# A two-helix minibinder against ribosomal protein uL6

The starting design is a 63-residue minibinder whose two helices lie against the large ribosomal subunit protein uL6 of Aliivibrio salmonicida.

Target sequence: MSRVAKAPVVLPAGVEVKLNGQEITIKGGKGELTRVLNNAVVVSQEDNSIVFGPREGVANAWAQAGTARALVNNMVVGVNEGFTKKLTLKGVGYRATMKGNAVGLTLGFSHPVEHALPEGIKAECPTQTEIIITGCDKQVVGQVAADIRSYRKPEPYKGKGVRYADEIVRTKEAKKK

Starting design: DEEEIEELKEQIRGFRRIIMRYIQFFDLYSGEQKIIIIRTIYLILLNIRDLRKKIKKLEEEMQ

Backbone model:
């Protein structure tokens, strides 16, 4: 089914793998991740690669193998290079600053918000209108970015709010008589 | 107007989703992180309170 599942995941230099049944641990320069893979997938290490195949007699096993390959590839990239999401703030007086292990947000509410970060996630504010979120786990990095954006999503008229750096914000024409 | 009220309600819904996520995963955080999370939730709740006051004032002005 999926040609992605047939292509092995090649381990870069400095990335190590431990397999214990369906539990895979991947360690690299940026950190370490552990996941339990779907039982429909046969996983093995061959030299400097991780190989995925379907378990015999299991329905949709090739589809599950493709999903597992994509997950493991993201784990390798995450521990080797890391994942990054950048947010920008638009609006007069909107500011982001670091407050220890939290991101302080001034977004026009009555009280500034201090957004706590999960373990393994780092943030920085290169300017008061920029937030950079980094970590090994792609899903967690994405979720933290989405949560911070959700404090004040871009509004439809001026686009004021928190946006992804690569987001296209469409605006409406204001109704005026 | 009604559009402004709906925007404020959407902000409250966004705040609630963040609170619920922190609550759902609370036990996965360290003790130090839990203290920071409690302060985050408190500040969110204060903002929700003030947003609700603003909505009520706007609804009264529309009568």
């Amino acid at each position: 089914m999926s040609r992605v599942a047939k292509a092995p995941v090649v381990l870069p230099a400095g990335v190590e793998v431990k397999l214990n049944g369906q539990e895979i641990t991947i360690k690299g320069g940026k950190g370490e991740l552990t996941r339990v893979l779907n039982n429909a997938v046969v996983v093995s290490q061959e030299d400097n690669s991780i190989v995925f195949g379907p378990r015999e007699g299991v329905a949709n096993a090739w589809a599950q193998a493709g999903t597992a390959r994509a997950l493991v590839n993201n784990m390798v990239v995450g521990v080797n290079e890391g994942f990054t999401k950048k947010l920008t703030l638009k609006g007069v007086g909107y500011r982001a600053t670091m407050k220890g292990n939290a991101v302080g947000l001034t977004l026009g509410f009555s009280h500034p918000v201090e957004h706590a970060l999960p373990e393994g996630i780092k943030a920085e504010c290169p300017t008061q209108t920029e937030i950079i979120i980094t970590g090994c786990d792609k899903q967690v990095v994405g979720q933290v970015a989405a949560d911070i954006r959700s404090y004040r999503k871009p509004e439809p008229y001026k686009g004021k709010g928190v946006r992804y750096a690569d987001e296209i914000v469409r605006t409406k024409e204001a109704k005026k008589k | 107007d009604e559009e402004e009220i709906e925007e404020l309600k959407e902000q409250i819904r966004g705040f609630r989703r963040i609170i619920m996520r922190y609550i759902q995963f609370f036990d996965l955080y360290s003790g130090e992180q839990k203290i920071i999370i409690i302060r985050t939730i408190y500040l969110i709740l204060l903002n929700i309170r003030d947003l609700r006051k603003k909505i009520k004032k706007l609804e009264e002005e529309m009568q």

From the binder's first helix, F15 and I18 rest against target Y151, R21 forms a salt bridge with target D147, and Y22 hydrogen-bonds to target H115 and the backbone of A116. Binder Y29, in the connecting loop, meets target P118. The second helix follows the target from A116 back to F109, pairing binder R39 with target E114 and placing binder N47 beside target H111.

Every binding outcome here comes from a prediction, as does every structure, and none is measured. Each variant is made from and compared with the best design so far, called the reference.

## L28A

L28A leaves predicted binding about the same. Neither leucine nor alanine at this first-helix position holds a lasting contact with the target, so there is probably little to lose. The starting design remains the reference.

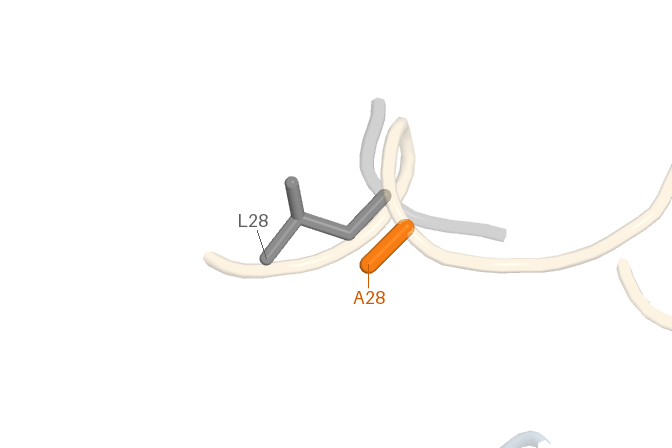
L28A, with the old side chain gray and the new one orange; target residues, blue in close-ups, are too distant to appear here. Each close-up shows one of several predicted models, with close polar atoms joined by dashes; the discussion ignores those that don't recur across predictions.

## R17N/L43N/I44M/N47L

R17N/L43N/I44M/N47L is predicted to bind about as well as the reference and is not kept. R17N removes a positive charge near target K153, and N43 settles against target H111. M44 retains the contact with target Y151. L47 still touches target F109 and H111 but gives up asparagine's hydrogen bonds to the target backbone. Gains and losses may cancel, or each may be small.

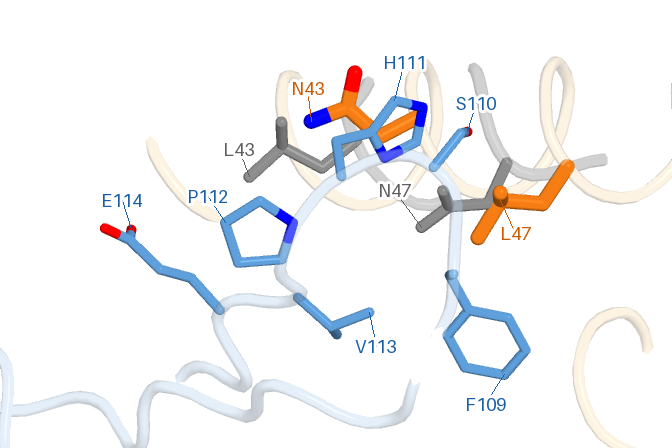
N47L and L43N beside the target stretch from F109 to E114.

## R17L/I18A/R39L/L46R

With R17L/I18A/R39L/L46R, the design is predicted to bind worse, so the reference stands. The small A18 reaches target Y151 but no longer D147, and L39 loses the salt bridge to target E114. R46 maintains contact with target H111, while L17 removes the like charge near target K153. The losses at binder positions 18 and 39 are plausible causes, though neither is tested alone.

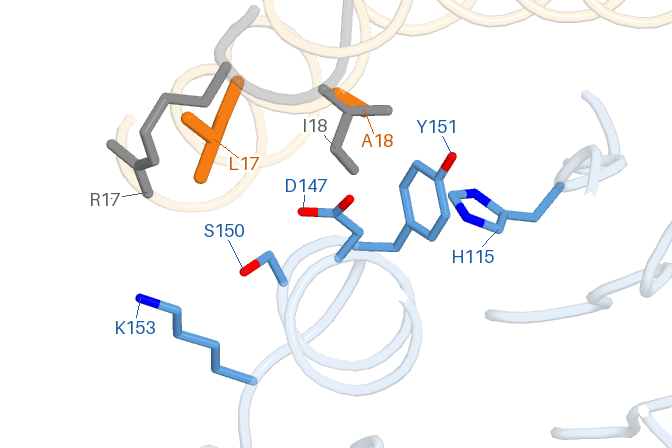
I18A and R17L with target D147, S150, Y151 and K153.

## N47D

N47D is predicted to bind better and becomes the reference. On the second helix, asparagine hydrogen-bonds to the backbone of target S110 and H111, whereas aspartate in this model bonds to the H111 side chain. The two residues are nearly the same size, which suggests that a negatively charged acceptor suits the histidine's surroundings. Contacts also shift farther away, where binder Q11 gains hydrogen bonds to target R152 and the backbone of Y151.

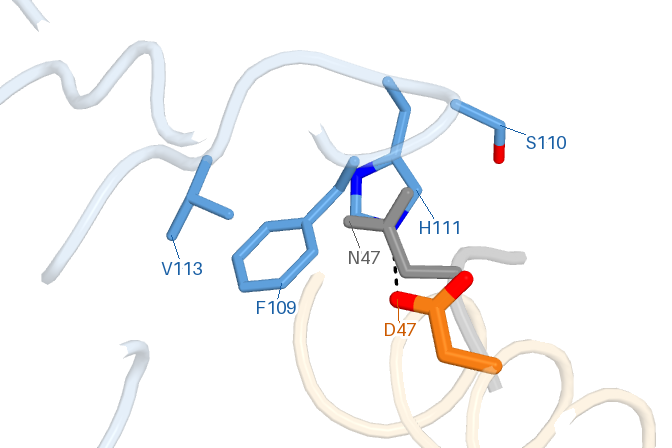
N47D with target F109, S110, H111 and V113.

## L28A in the N47D background

Repeating L28A again makes no appreciable difference to predicted binding, and leucine stays. Binder position 28 now has a backbone-to-backbone hydrogen bond with target E119. Such a bond does not use the side chain, and alanine preserves it.

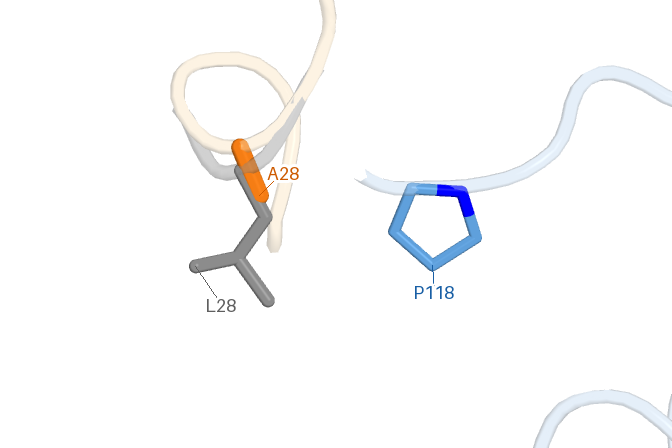
L28A near target P118.

## F25Y

Predicted binding is essentially unchanged by F25Y, which is not carried forward. The first-helix phenylalanine has no persistent target contact, and tyrosine only grazes target Q139 and Q143. Its added hydroxyl appears to find no firm partner.

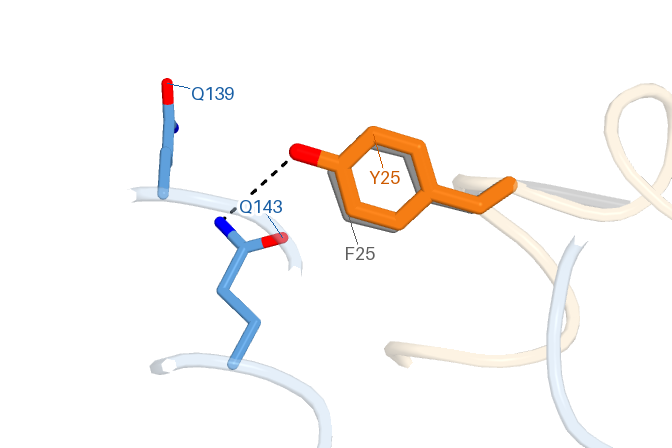
F25Y with target Q139 and Q143.

## F15Y/I18V/R21W/I44Q

The variant F15Y/I18V/R21W/I44Q is predicted to bind far worse and is dropped. It cannot be placed reliably on the target, so only the old contacts offer clues. In the reference, binder F15 and I18 cover target Y151, R21 pairs with target D147, and I44 brushes target H111. Disturbing the nonpolar cluster while removing a salt bridge could explain the decline, but the effects cannot be separated.

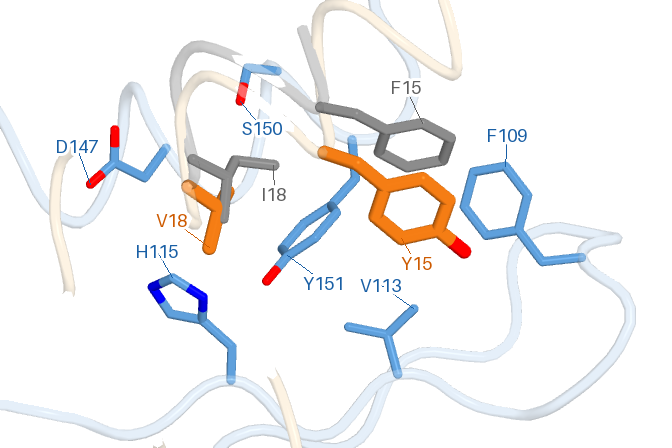
I18V and F15Y with target F109, D147, S150 and Y151.

## G14D

G14D comes out level with the reference in predicted binding and is not adopted. Glycine on the first helix scarcely reaches target S150, while aspartate rests against it and forms a salt bridge with target K153. However, binder E10 loses its own bridge to that lysine, so one charge pair may simply replace another.

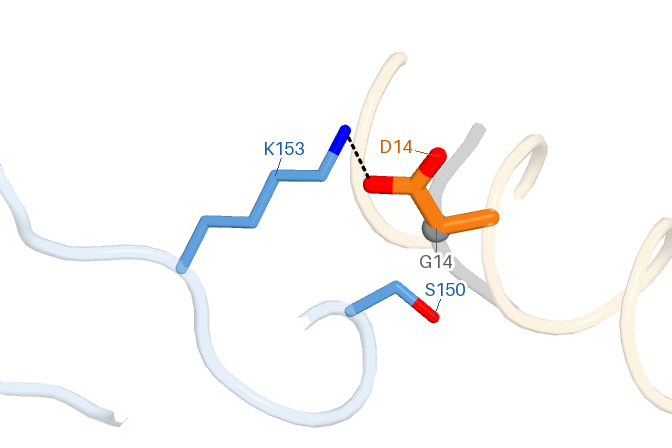
G14D beside target S150 and K153.

## Y29L

Y29L is predicted to bind far worse, and tyrosine is retained. From the binder's loop, the tyrosine lies across target A116, L117 and P118, whereas leucine only skims the last two. Aromatic rings often sit well against proline, and a shorter, branched side chain apparently cannot cover the same surface.

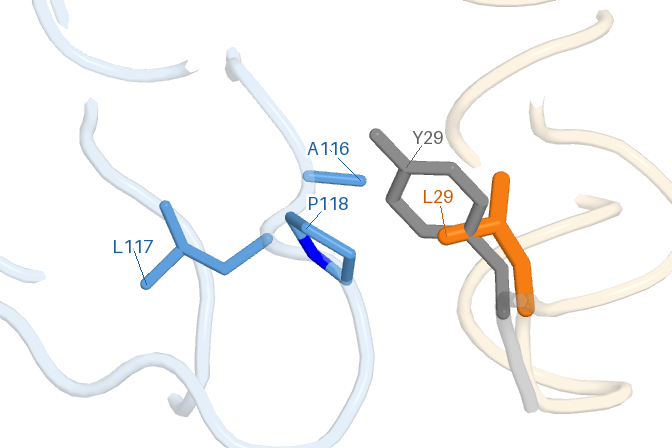
Y29L with target A116, L117 and P118.

## D1Q/F25Y/L28K/T40Y

Together, D1Q/F25Y/L28K/T40Y make predicted binding far worse, and none is kept. No dependable model of the complex emerges. In the reference, binder D1 makes no lasting contact, and positions 25 and 28 have each tolerated a substitution. Suspicion therefore falls on T40Y, which puts a bulky ring where a small second-helix residue hydrogen-bonds to the backbone of target E114. A contribution from the others, particularly the new lysine, remains possible.

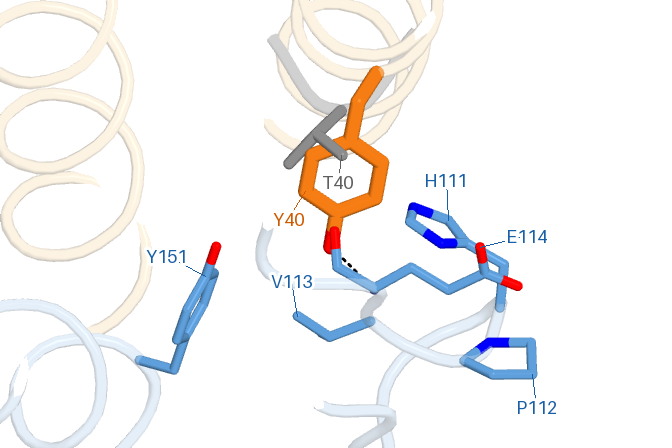
T40Y with target H111, P112, V113, E114 and Y151.

## Y29K

Y29K is predicted to bind far worse, leaving the reference in place. The ring that covers target A116 through P118 is gone, and the binder's position becomes uncertain. Since neither leucine nor flexible, charged lysine can stand in, this patch seems to favor tyrosine's broad, flat face.

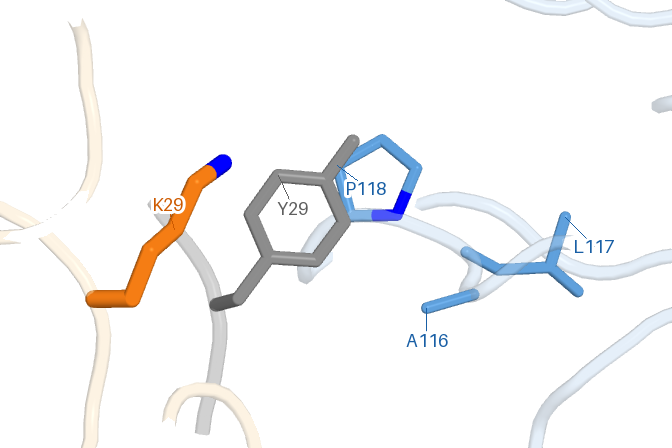
Y29K beside target A116, L117 and P118.

## E7L/G14D/Q33M/I36V

The combination E7L/G14D/Q33M/I36V is predicted to bind better, and all four substitutions join N47D in the reference. On the first helix, L7 keeps the contact with target P156 while removing a negative charge near target E155. D14 again takes over target K153 from binder E10.

On the second helix, M33 trades a hydrogen bond to the backbone of target N101 for close contact with that residue, and still touches A116. V36 meets target A116 where isoleucine meets E114. Because G14D alone is neutral, relief of repulsion or a better nonpolar fit may matter more, but no single substitution can be credited.

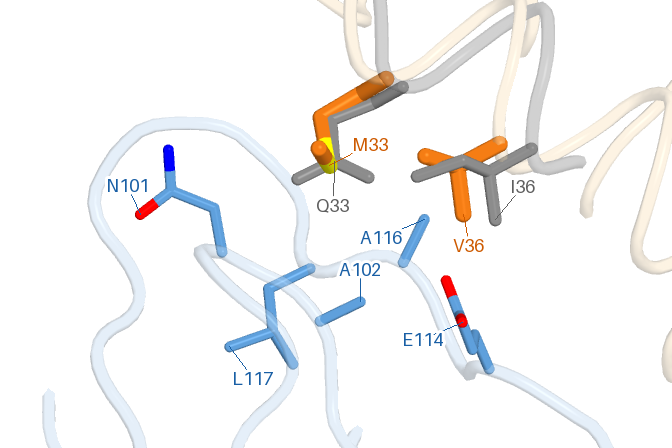
Q33M and I36V with target N101, A102, E114, A116 and L117.

## E3D/Q11G/R21L/M33T

E3D/Q11G/R21L/M33T is predicted to bind far worse and is set aside. Its modelled placement is too uncertain to interpret. In the reference, binder E3 engages target Y157 and K172, Q11 bonds to the target backbone at S150 and Y151, R21 pairs with target D147, and M33 lies against target N101 and A116. Every replacement is shorter, so several contacts may fail together, and glycine may also loosen the first helix.

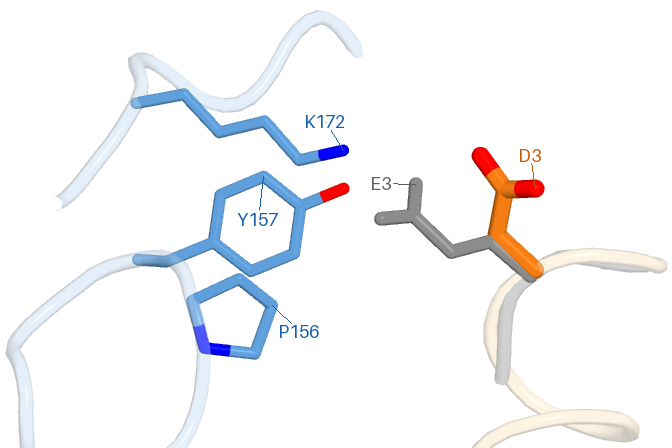
E3D, with the variant laid onto the reference's pose, near target P156, Y157 and K172.

## I18M/R21T/M33Q/V36N

For I18M/R21T/M33Q/V36N, predicted binding is far worse, and the reference holds. T21 still touches target Q143 but loses the salt bridge to D147, although M18 spreads over more of that target helix. Q33 regains its bond to the backbone of target N101, and N36 puts a polar amide against nonpolar target A116. The missing charge pair and that mismatch are likely contributors.

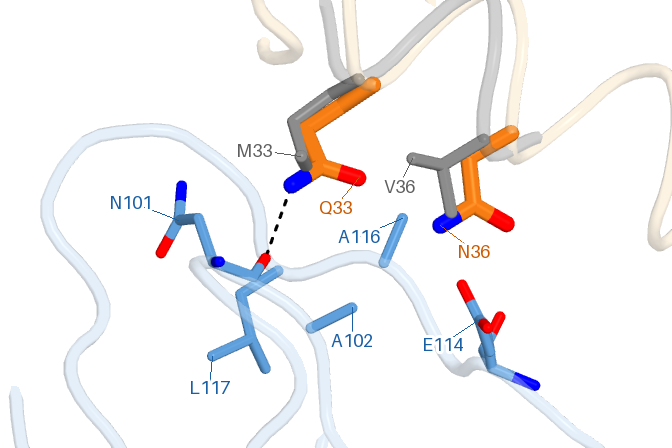
M33Q and V36N with target N101, A102, E114, A116 and L117.

## D47L

D47L is predicted to bind worse, so aspartate stays. Both side chains touch target F109 and H111, but leucine cannot make aspartate's hydrogen bond, which in this reference goes to the H111 backbone. Taken with N47D, this suggests that the carboxylate offers something beyond filling space, even though its modelled bonding partner varies.

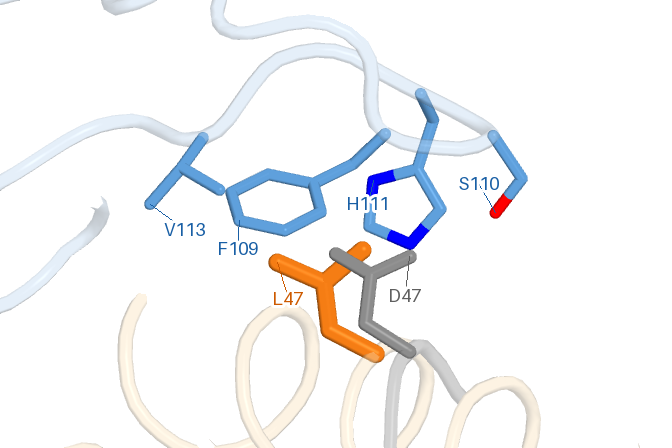
D47L with target F109, S110, H111 and V113.

## Y22E/Y29L/R39G/D50E

Y22E/Y29L/R39G/D50E is predicted to bind far worse and is discarded. E22 loses tyrosine's hydrogen bonds to target H115 and A116, and L29 leaves the patch around target P118. G39 cannot pair with target E114, and E50 no longer bonds to target S110. Y29L alone causes a large drop in an earlier reference, so the cost of the other substitutions is unclear.

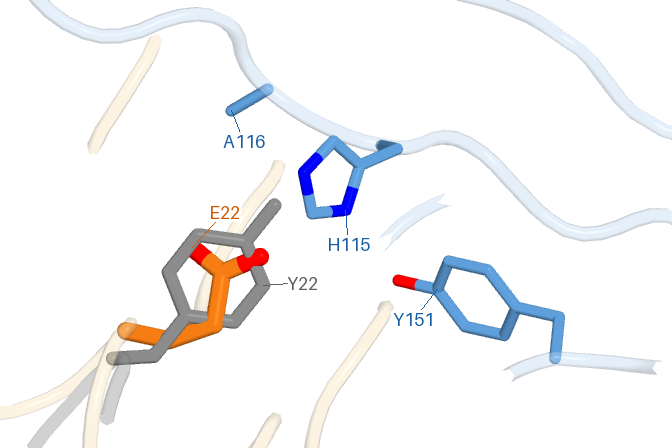
Y22E with target H115, A116 and Y151.

## The final design: E7L/G14D/Q33M/I36V/N47D

The best design overall carries E7L/G14D/Q33M/I36V/N47D. It is predicted to bind far better than the starting design, and its interface is modelled with confidence.

Final sequence: DEEEIELLKEQIRDFRRIIMRYIQFFDLYSGEMKIVIIRTIYLILLDIRDLRKKIKKLEEEMQ

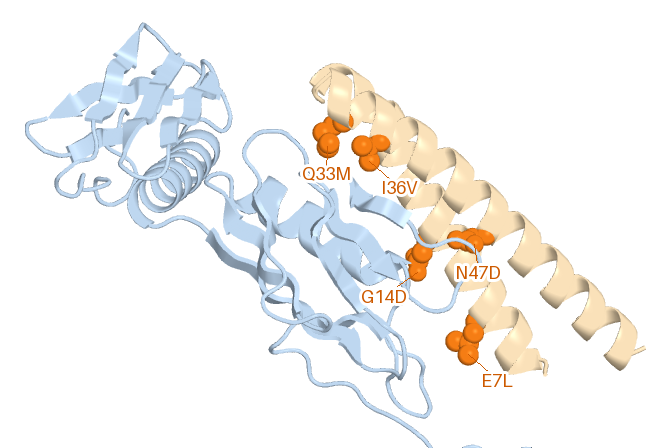
The final complex, with the target pale blue, the binder pale orange and the side chains that differ from the start as orange spheres.

## What uL6 wants from a binder

The predictions most clearly favor tyrosine at binder position 29, spread over target A116 through P118, and aspartate at 47, beside target H111. Single substitutions support both.

Less direct evidence, from combined substitutions, favors nonpolar F15 and I18 against target Y151, Y22 at target H115, and arginines at 21 and 39 opposite target D147 and E114. It also supports Q11 and a small T40 for bonding to the target backbone, along with nonpolar side chains at 7, 33 and 36.

The predictions argue against replacing the loop tyrosine with leucine or lysine, and against leucine at 47. More tentatively, they discourage removing the arginine salt bridges or crowding position 40. A glancing contact, or a salt bridge that merely displaces another, is expected to add little.